Designing a minibinder against an OmpR/PhoB-type domain protein from Chloroflexota

The starting design was a 73-residue minibinder, with an N-terminal loop and two helices, set against an OmpR/PhoB-type domain-containing protein from Chloroflexota. All structures and outcomes described here came from computation, and none was measured.

Target sequence: MTILLDHYEAPILIKNIQWCNERHKIIIKNTTIELTKTEYRLLFPLRYGVPVTYTDLAFSVYGCHVDDKVRTMMDKHIDRIRGKLRGTGIYVYCVLGYGYLLLPEVVQEEF

Starting design: QEELEFYDFDLRGFSRSQKREFKRLFHETIHEAVRRVERRKAEQGGVSLEEKMREFRRAMRRIQRIYEEIAAQ

Folding the sequences together gives this model.
Amino acid sequence: MTILLDHYEAPILIKNIQWCNERHKIIIKNTTIELTKTEYRLLFPLRYGVPVTYTDLAFSVYGCHVDDKVRTMMDKHIDRIRGKLRGTGIYVYCVLGYGYLLLPEVVQEEF
Amino acid sequence: QEELEFYDFDLRGFSRSQKREFKRLFHETIHEAVRRVERRKAEQGGVSLEEKMREFRRAMRRIQRIYEEIAAQ
Repeated sequence: MTILLDHYEAPILIKNIQWCNERHKIIIKNTTIELTKTEYRLLFPLRYGVPVTYTDLAFSVYGCHVDDKVRTMMDKHIDRIRGKLRGTGIYVYCVLGYGYLLLPEVVQEEF
Repeated sequence: QEELEFYDFDLRGFSRSQKREFKRLFHETIHEAVRRVERRKAEQGGVSLEEKMREFRRAMRRIQRIYEEIAAQ
């Protein structure tokens, strides 16, 4: 009965994003993306493809509450990240009034 | 360590109407998933990361089906 387990394991389409914490880089389909420490710390919490609120991200990265200045600073870093991700097939979406979300690049609209 | 599921949605062959329809449904599907997660969070005092992942993976599978249906028009 052991061979039946191999036949029942369906292939799972898994994206090959390799997260290199020590060097603040990611590898996507043989492309290496070099990030700053701050950029990496902002992007890493998004790795599961679920939104992270502005509040949670500000706290985890900057150790502070989100206000207009912190939000502007995060948006500037996210814009830099977007530039570095251009052509890789993934994109950081803004979910309006909520937070950020890393998904496959489909549309470049805010959520 | 879990990995982000990756779907390639190429809209270049879509008409203007098809692009608008897909983008609307994409946005709507994501916001519905956010609302479901937030409702559960309010009702149950929290939502685990695993529950969030299930909701958004379900949302992504729905978006994939929408893409395929529009592409087949």

In the binder's loop, F6 lay against target K15, K29, G89, I90 and P104, D8 formed a salt bridge with target K29, and F9 met target V106. Helix 1 also reached target V106, through F22, then crossed the target's strands, with F26 on target Y93, I30 on target L101, and V34 and E38 on target Y98. From helix 2, L49, K52, M53 and F56 covered the target loop bearing Y48, V50 and P51, while M60 reached target L103.

Each candidate was made from the running best and compared with it. Below, residues belong to the binder unless marked as the target's.

Candidate 1. L11I with R35E scored above the starting design. In the loop, L11 had only grazed target V106 and V107. I11 settled against target V106 and Q108 and made a backbone hydrogen bond with target V107, and R12 reached target Q108 as the binder moved. Isoleucine favors an extended backbone, which may suit this pairing. Position 35, in helix 1, made no lasting contact in either form, but neither mutation was tested alone. Both were carried forward.

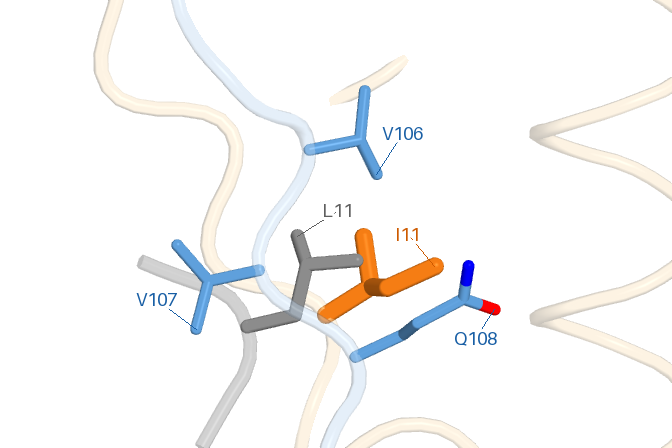
L11I beside target V106, V107 and Q108, with the old side chain in gray, the new one in orange and target residues in blue. Throughout, dashed lines are the polar contacts of just the one model drawn; a bond that most other predictions lack is treated as absent in the text.

Candidate 2. E3Q and I11H together scored below the running best. Q3 lost the faint contact of E3 with target K15. H11 hydrogen-bonded to the backbone of target V106 but gave up isoleucine's packing and its bond to target V107, from which F9 and R12 also came away. A polar ring may fit this nonpolar stretch poorly, although E3Q could have contributed.

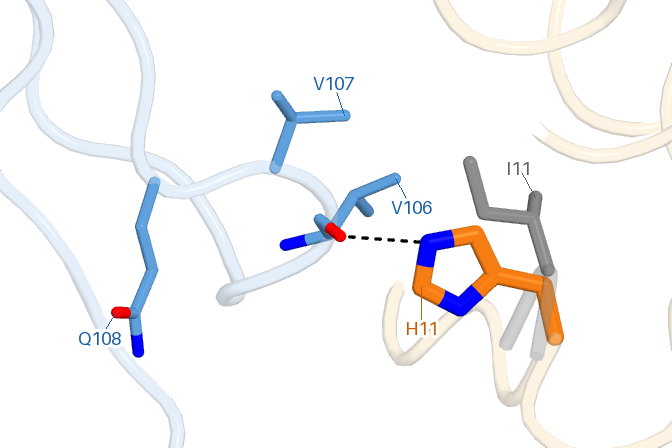
I11H with target V106, V107 and Q108.

Candidate 3. L49V scored far below the running best. In helix 2, L49 had rested against target Y48, and the shorter valine no longer held that contact. The binder shifted, and distant loop contacts with target P104, V107 and Q108 disappeared. Leucine's reach probably helped seat the whole binder, and valine is also less suited to a helix.

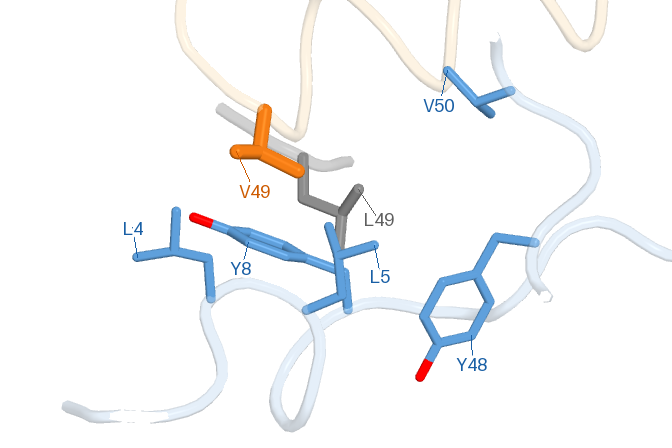
L49V near target Y48 and V50.

Candidate 4. M53Q scored about level with the running best and was not kept. Methionine in helix 2 had touched target A10, P11, Y48 and V50. Glutamine retained target V50 and hydrogen-bonded to the backbone of target Y48, while F56 gained target L101. These additions may have offset the lost nonpolar contact.

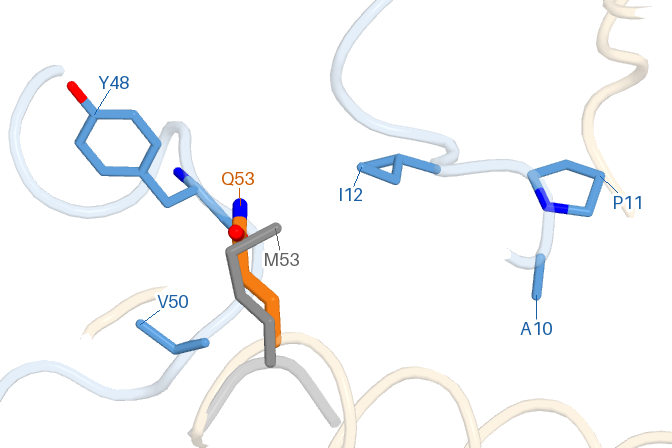
M53Q among target A10, P11, Y48 and V50.

Candidate 5. F9Y left the score about where it was and was set aside. Like phenylalanine, tyrosine lay against target V106 and paired through its backbone with target V107. It added packing with target P104 and a backbone bond to target E105, but Y7 lost target P104. Either aromatic ring seemed adequate here.

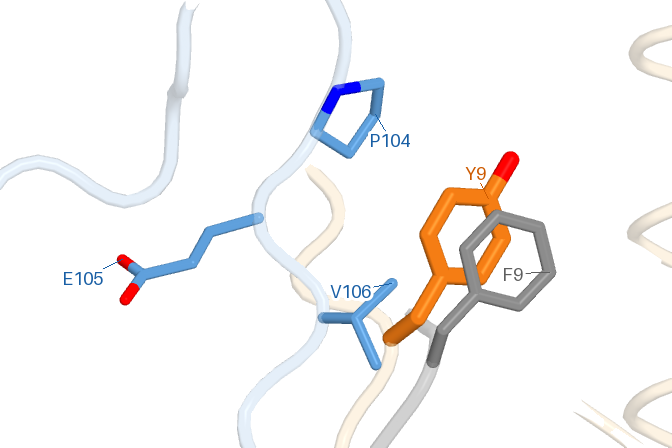
F9Y beside target P104, E105 and V106.

Candidate 6. The helix 2 pair R57I and R61K scored on a par with the running best, which stayed in place. R57 had leaned on target E9 and R61 had brushed target L5, whereas neither replacement kept a steady contact. These arginine contacts therefore looked dispensable.

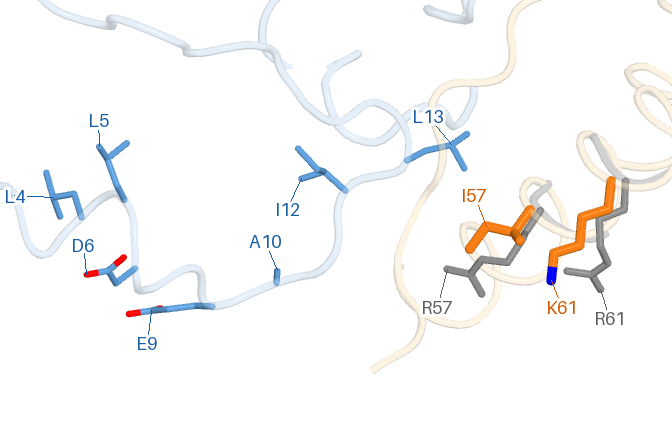
R57I and R61K near target L5, D6 and E9.

Candidate 7. Combining F9K with L49Y gave a score far below the running best. The binder could not be placed reliably, so the new contacts were unknown. Lysine removed the ring that had met target V106, and tyrosine added bulk where leucine had fitted against target Y48. Either could have been responsible.

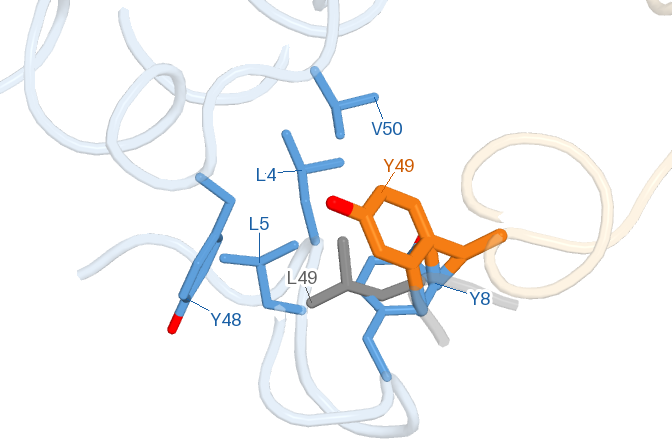
L49Y near target Y48 and V50.

Candidate 8. R57P scored below the running best. Proline hardly reached target E9, which arginine had contacted, and M53 lost target V50 as the binder moved. Since candidate 6 had given up the contact with target E9 at no apparent cost, the likelier cause was the backbone. Proline lacks the amide hydrogen that helical bonding requires and may have distorted helix 2.

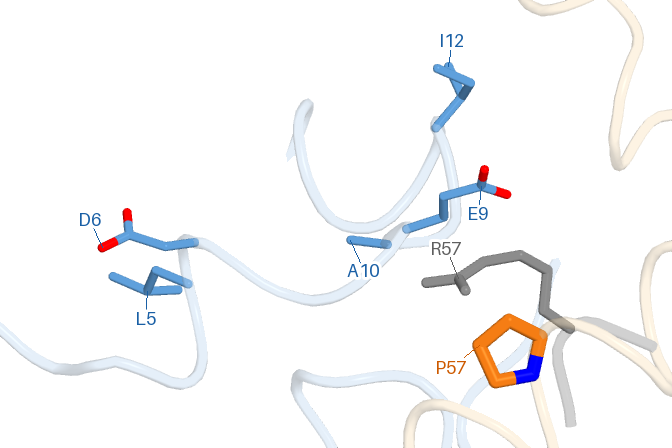
R57P near target D6, E9 and A10.

Candidate 9. With R12F, the score fell far below the running best. In the loop, R12 had lain along target V107, Q108 and E109 and made a backbone bond with target V107. Phenylalanine held none of these, and K23 lost its hydrogen bond to target Q108. A long, positively charged side chain plausibly suited the target's acidic C-terminal tail better than a nonpolar ring.

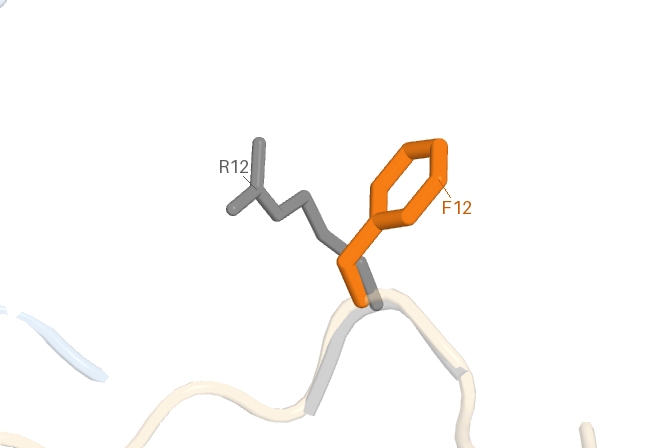
R12F with the old binder laid onto the new pose, where no target residue is near enough to be drawn.

Candidate 10. F26R scored above the running best. Phenylalanine in helix 1 had touched target Y93, L103 and V106, and arginine kept only target Y93. As the binder resettled, however, F6 gained target I14 and P104 and I30 gained target Y93, while Y7 left target P104. A flexible side chain may have let its neighbors fit more closely than the rigid ring had. F26R joined the running best.

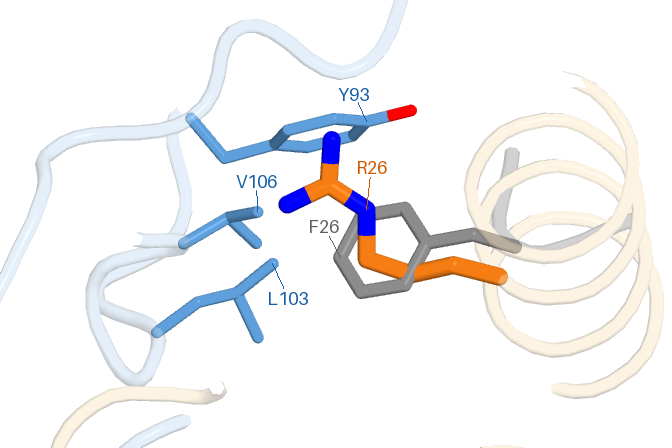
F26R with target Y93, L103 and V106.

Candidate 11. D8V with R26M roughly matched the running best and was not adopted. V8 made firmer contact with target G89, E105 and V107 than aspartate had. M26 traded target Y93 for target V106, and F6 lost target I14. Methionine is also long and flexible, so shape may have mattered more than charge at position 26, though the two mutations could have offset each other.

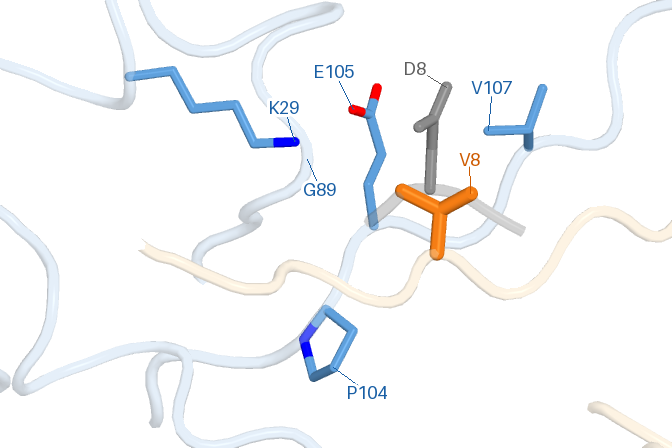
D8V near target G89, E105 and V107.

Candidate 12. R12K and M60Q scored far below the running best. No dependable binding arrangement emerged. Lysine preserved the charge beside target V107, Q108 and E109 but lacked arginine's broad, flat tip. Glutamine put a polar group where methionine had met the nonpolar target L13, L103 and P104. Their separate effects were unknown.

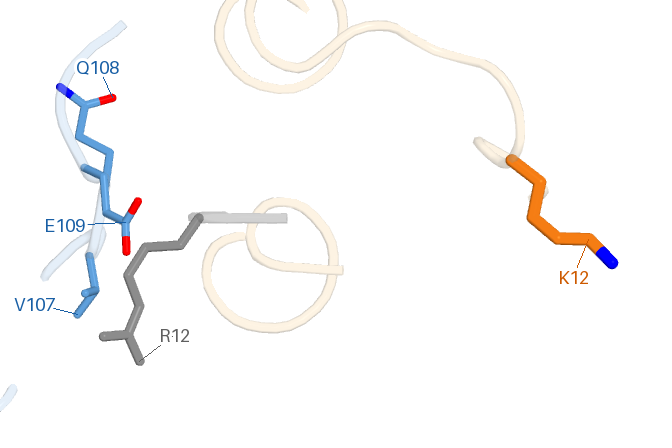
R12K laid onto the earlier design's pose, beside target V107, Q108 and E109.

Candidate 13. The pair E3Y and E38M scored far below the running best. The modelled placement was too uncertain to interpret. E3 had only skimmed target I12, whereas E38 in helix 1 had lain against target Y98 and hydrogen-bonded to it. Methionine could not replace that bond well, making E38M a plausible but unproven cause.

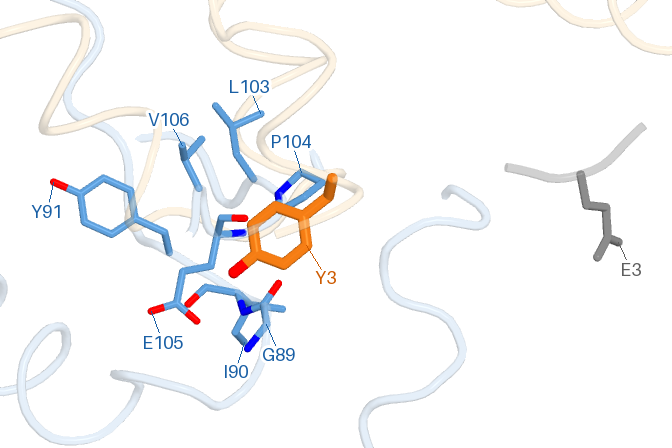
E3Y laid onto the earlier design's pose, near target G89, I90, Y91 and P104.

Candidate 14. F9Y, now in the design carrying R26, scored about even with the running best and was not retained. Both rings contacted target P104 and V106, with the same backbone bonds to target E105 and V107. Apart from small exchanges elsewhere, the added hydroxyl seemed to change little.

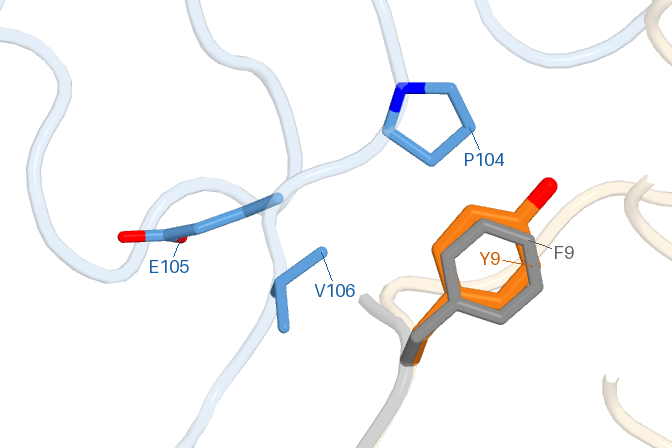
F9Y with target P104, E105 and V106.

Candidate 15. F22M scored below the running best. The helix 1 ring had rested on target V106, and methionine found no lasting partner. Y67 reached target V106 in the altered arrangement, but F9 lost target P104 and its backbone bond to target V107. The ring may have helped hold the target's tail against the binder's loop.

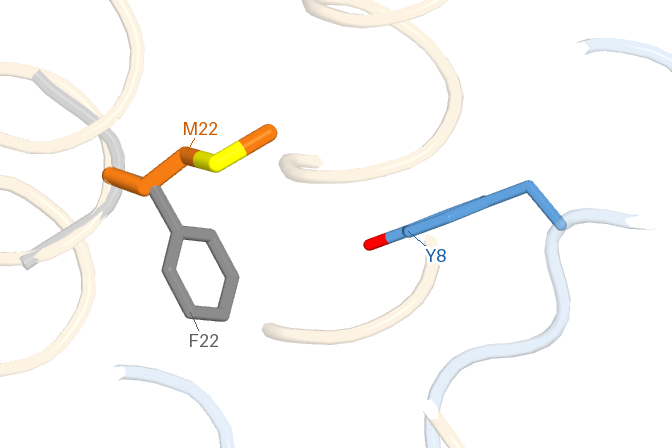
F22M with the old binder laid onto the new pose, near target Y8.

Candidate 16. R16H made no real difference to the score and was dropped. Neither residue at this helix 1 position engaged the target steadily, which probably explained the tolerance. F6 lost target L13 without evident cost.

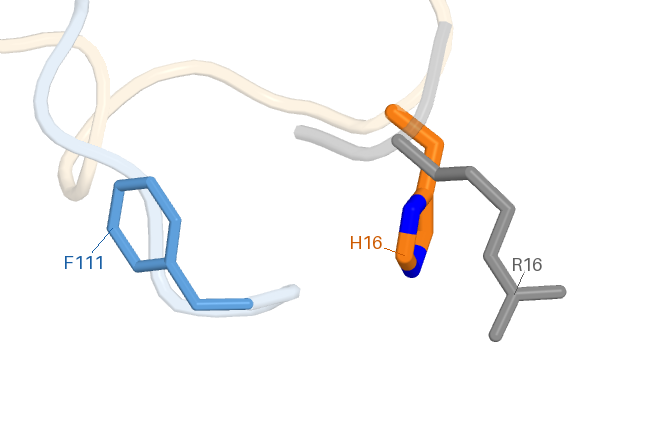
R16H near target F111.

Candidate 17. Together, D8P and H31Y scored far below the running best. The prediction gave no trustworthy placement. D8 had been only loosely near target K29, G89, E105 and V107, while H31 in helix 1 had sat against target V95. Proline restricts a loop and tyrosine needs more room than histidine, but this candidate could not separate those effects.

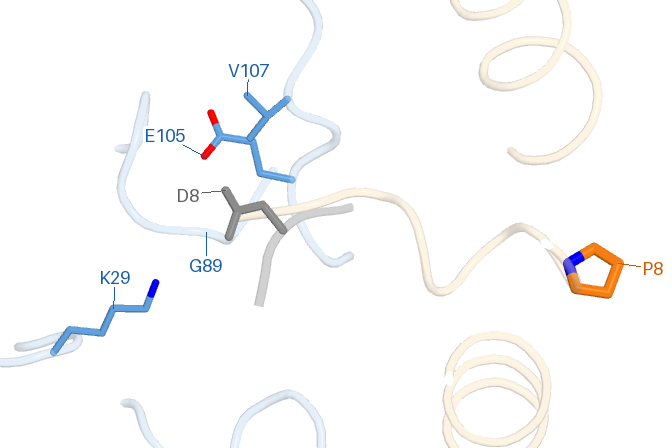
D8P laid onto the earlier design's pose, near target K29, G89, E105 and V107.

Candidate 18. F6Y paired with D8P scored above the running best. F6 had contacted target L13, I14, I90 and P104. Y6 nestled against target I14, L102, L103 and P104, hydrogen-bonded to the backbone of target L102, and paired through its own backbone with target I12. Nearby, E3 formed a salt bridge with target K15, and E5 met target P11 and L13. P8 touched the target only lightly. The hydroxyl may have anchored the ring while proline stiffened the loop, but neither mutation was isolated. Both were carried forward, and proline's acceptability here cast suspicion on H31Y in candidate 17.

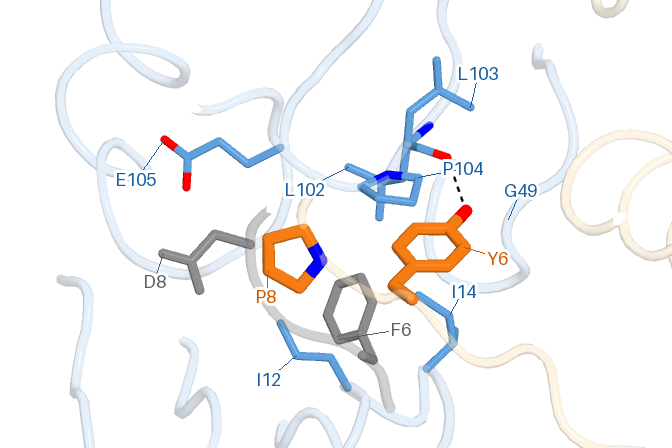
F6Y and D8P with target I12, I14, L102, L103 and P104.

Candidate 19. Y7A with F56H scored much the same as the running best and was not kept. Alanine gave up tyrosine's contact with target P11 and merely brushed target P104. In helix 2, histidine preserved phenylalanine's contacts with target V50 and P51, suggesting that another flat ring could serve. The salt bridge from E3 to target K15 vanished without a clear penalty.

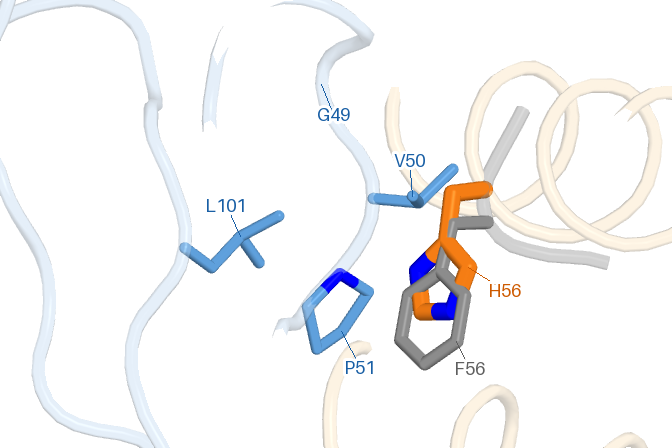
F56H beside target V50 and P51.

The best design overall was candidate 18, carrying F6Y, D8P, L11I, F26R and R35E. It scored far above the starting design, and its interface was predicted with confidence.

Final design: QEELEYYPFDIRGFSRSQKREFKRLRHETIHEAVERVERRKAEQGGVSLEEKMREFRRAMRRIQRIYEEIAAQ

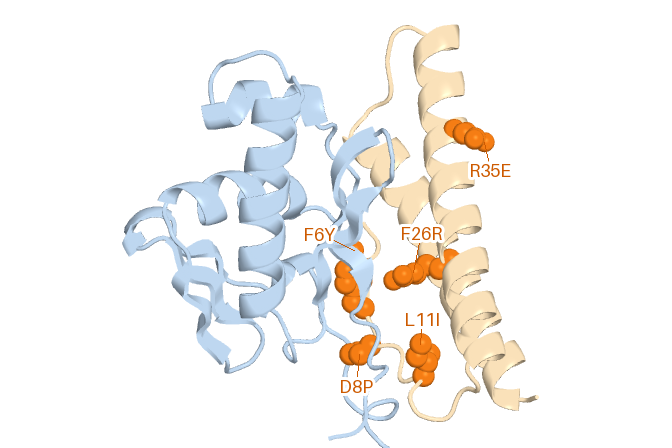
The whole final complex, with the target in pale blue, the binder in pale orange and side chains that differ from the start as orange spheres.

For this target, the predictions favored a binder loop that made backbone hydrogen bonds with target I12 and I14 at one end and target E105 and V107 at the other. Its preferred side chains were tyrosine at position 6, reaching the backbone of target L102, either phenylalanine or tyrosine at 9, isoleucine at 11 against target V106, and arginine at 12 along the acidic tail. Proline at 8 was favored in company with Y6.

On helix 1, the predictions favored an aromatic ring at 22 against target V106 and a long, flexible residue at 26. Nonpolar I30 and V34 covered the target's strands, with H31 on target V95 and E38 bonded to target Y98. On helix 2, they favored leucine at 49 against target Y48, and the best design kept a ring at 56 over target V50 and P51 and methionine at 60 on target L103. The support for H31, E38 and M60 came from paired mutations and was less certain, while I30 and V34 were never varied.

Positions 7, 16, 53, 57 and 61 tolerated some change. The clearest things to avoid, as predicted, were shortening L49 to valine, replacing R12 with a nonpolar ring, removing the ring at 22, and putting proline into helix 2 at 57.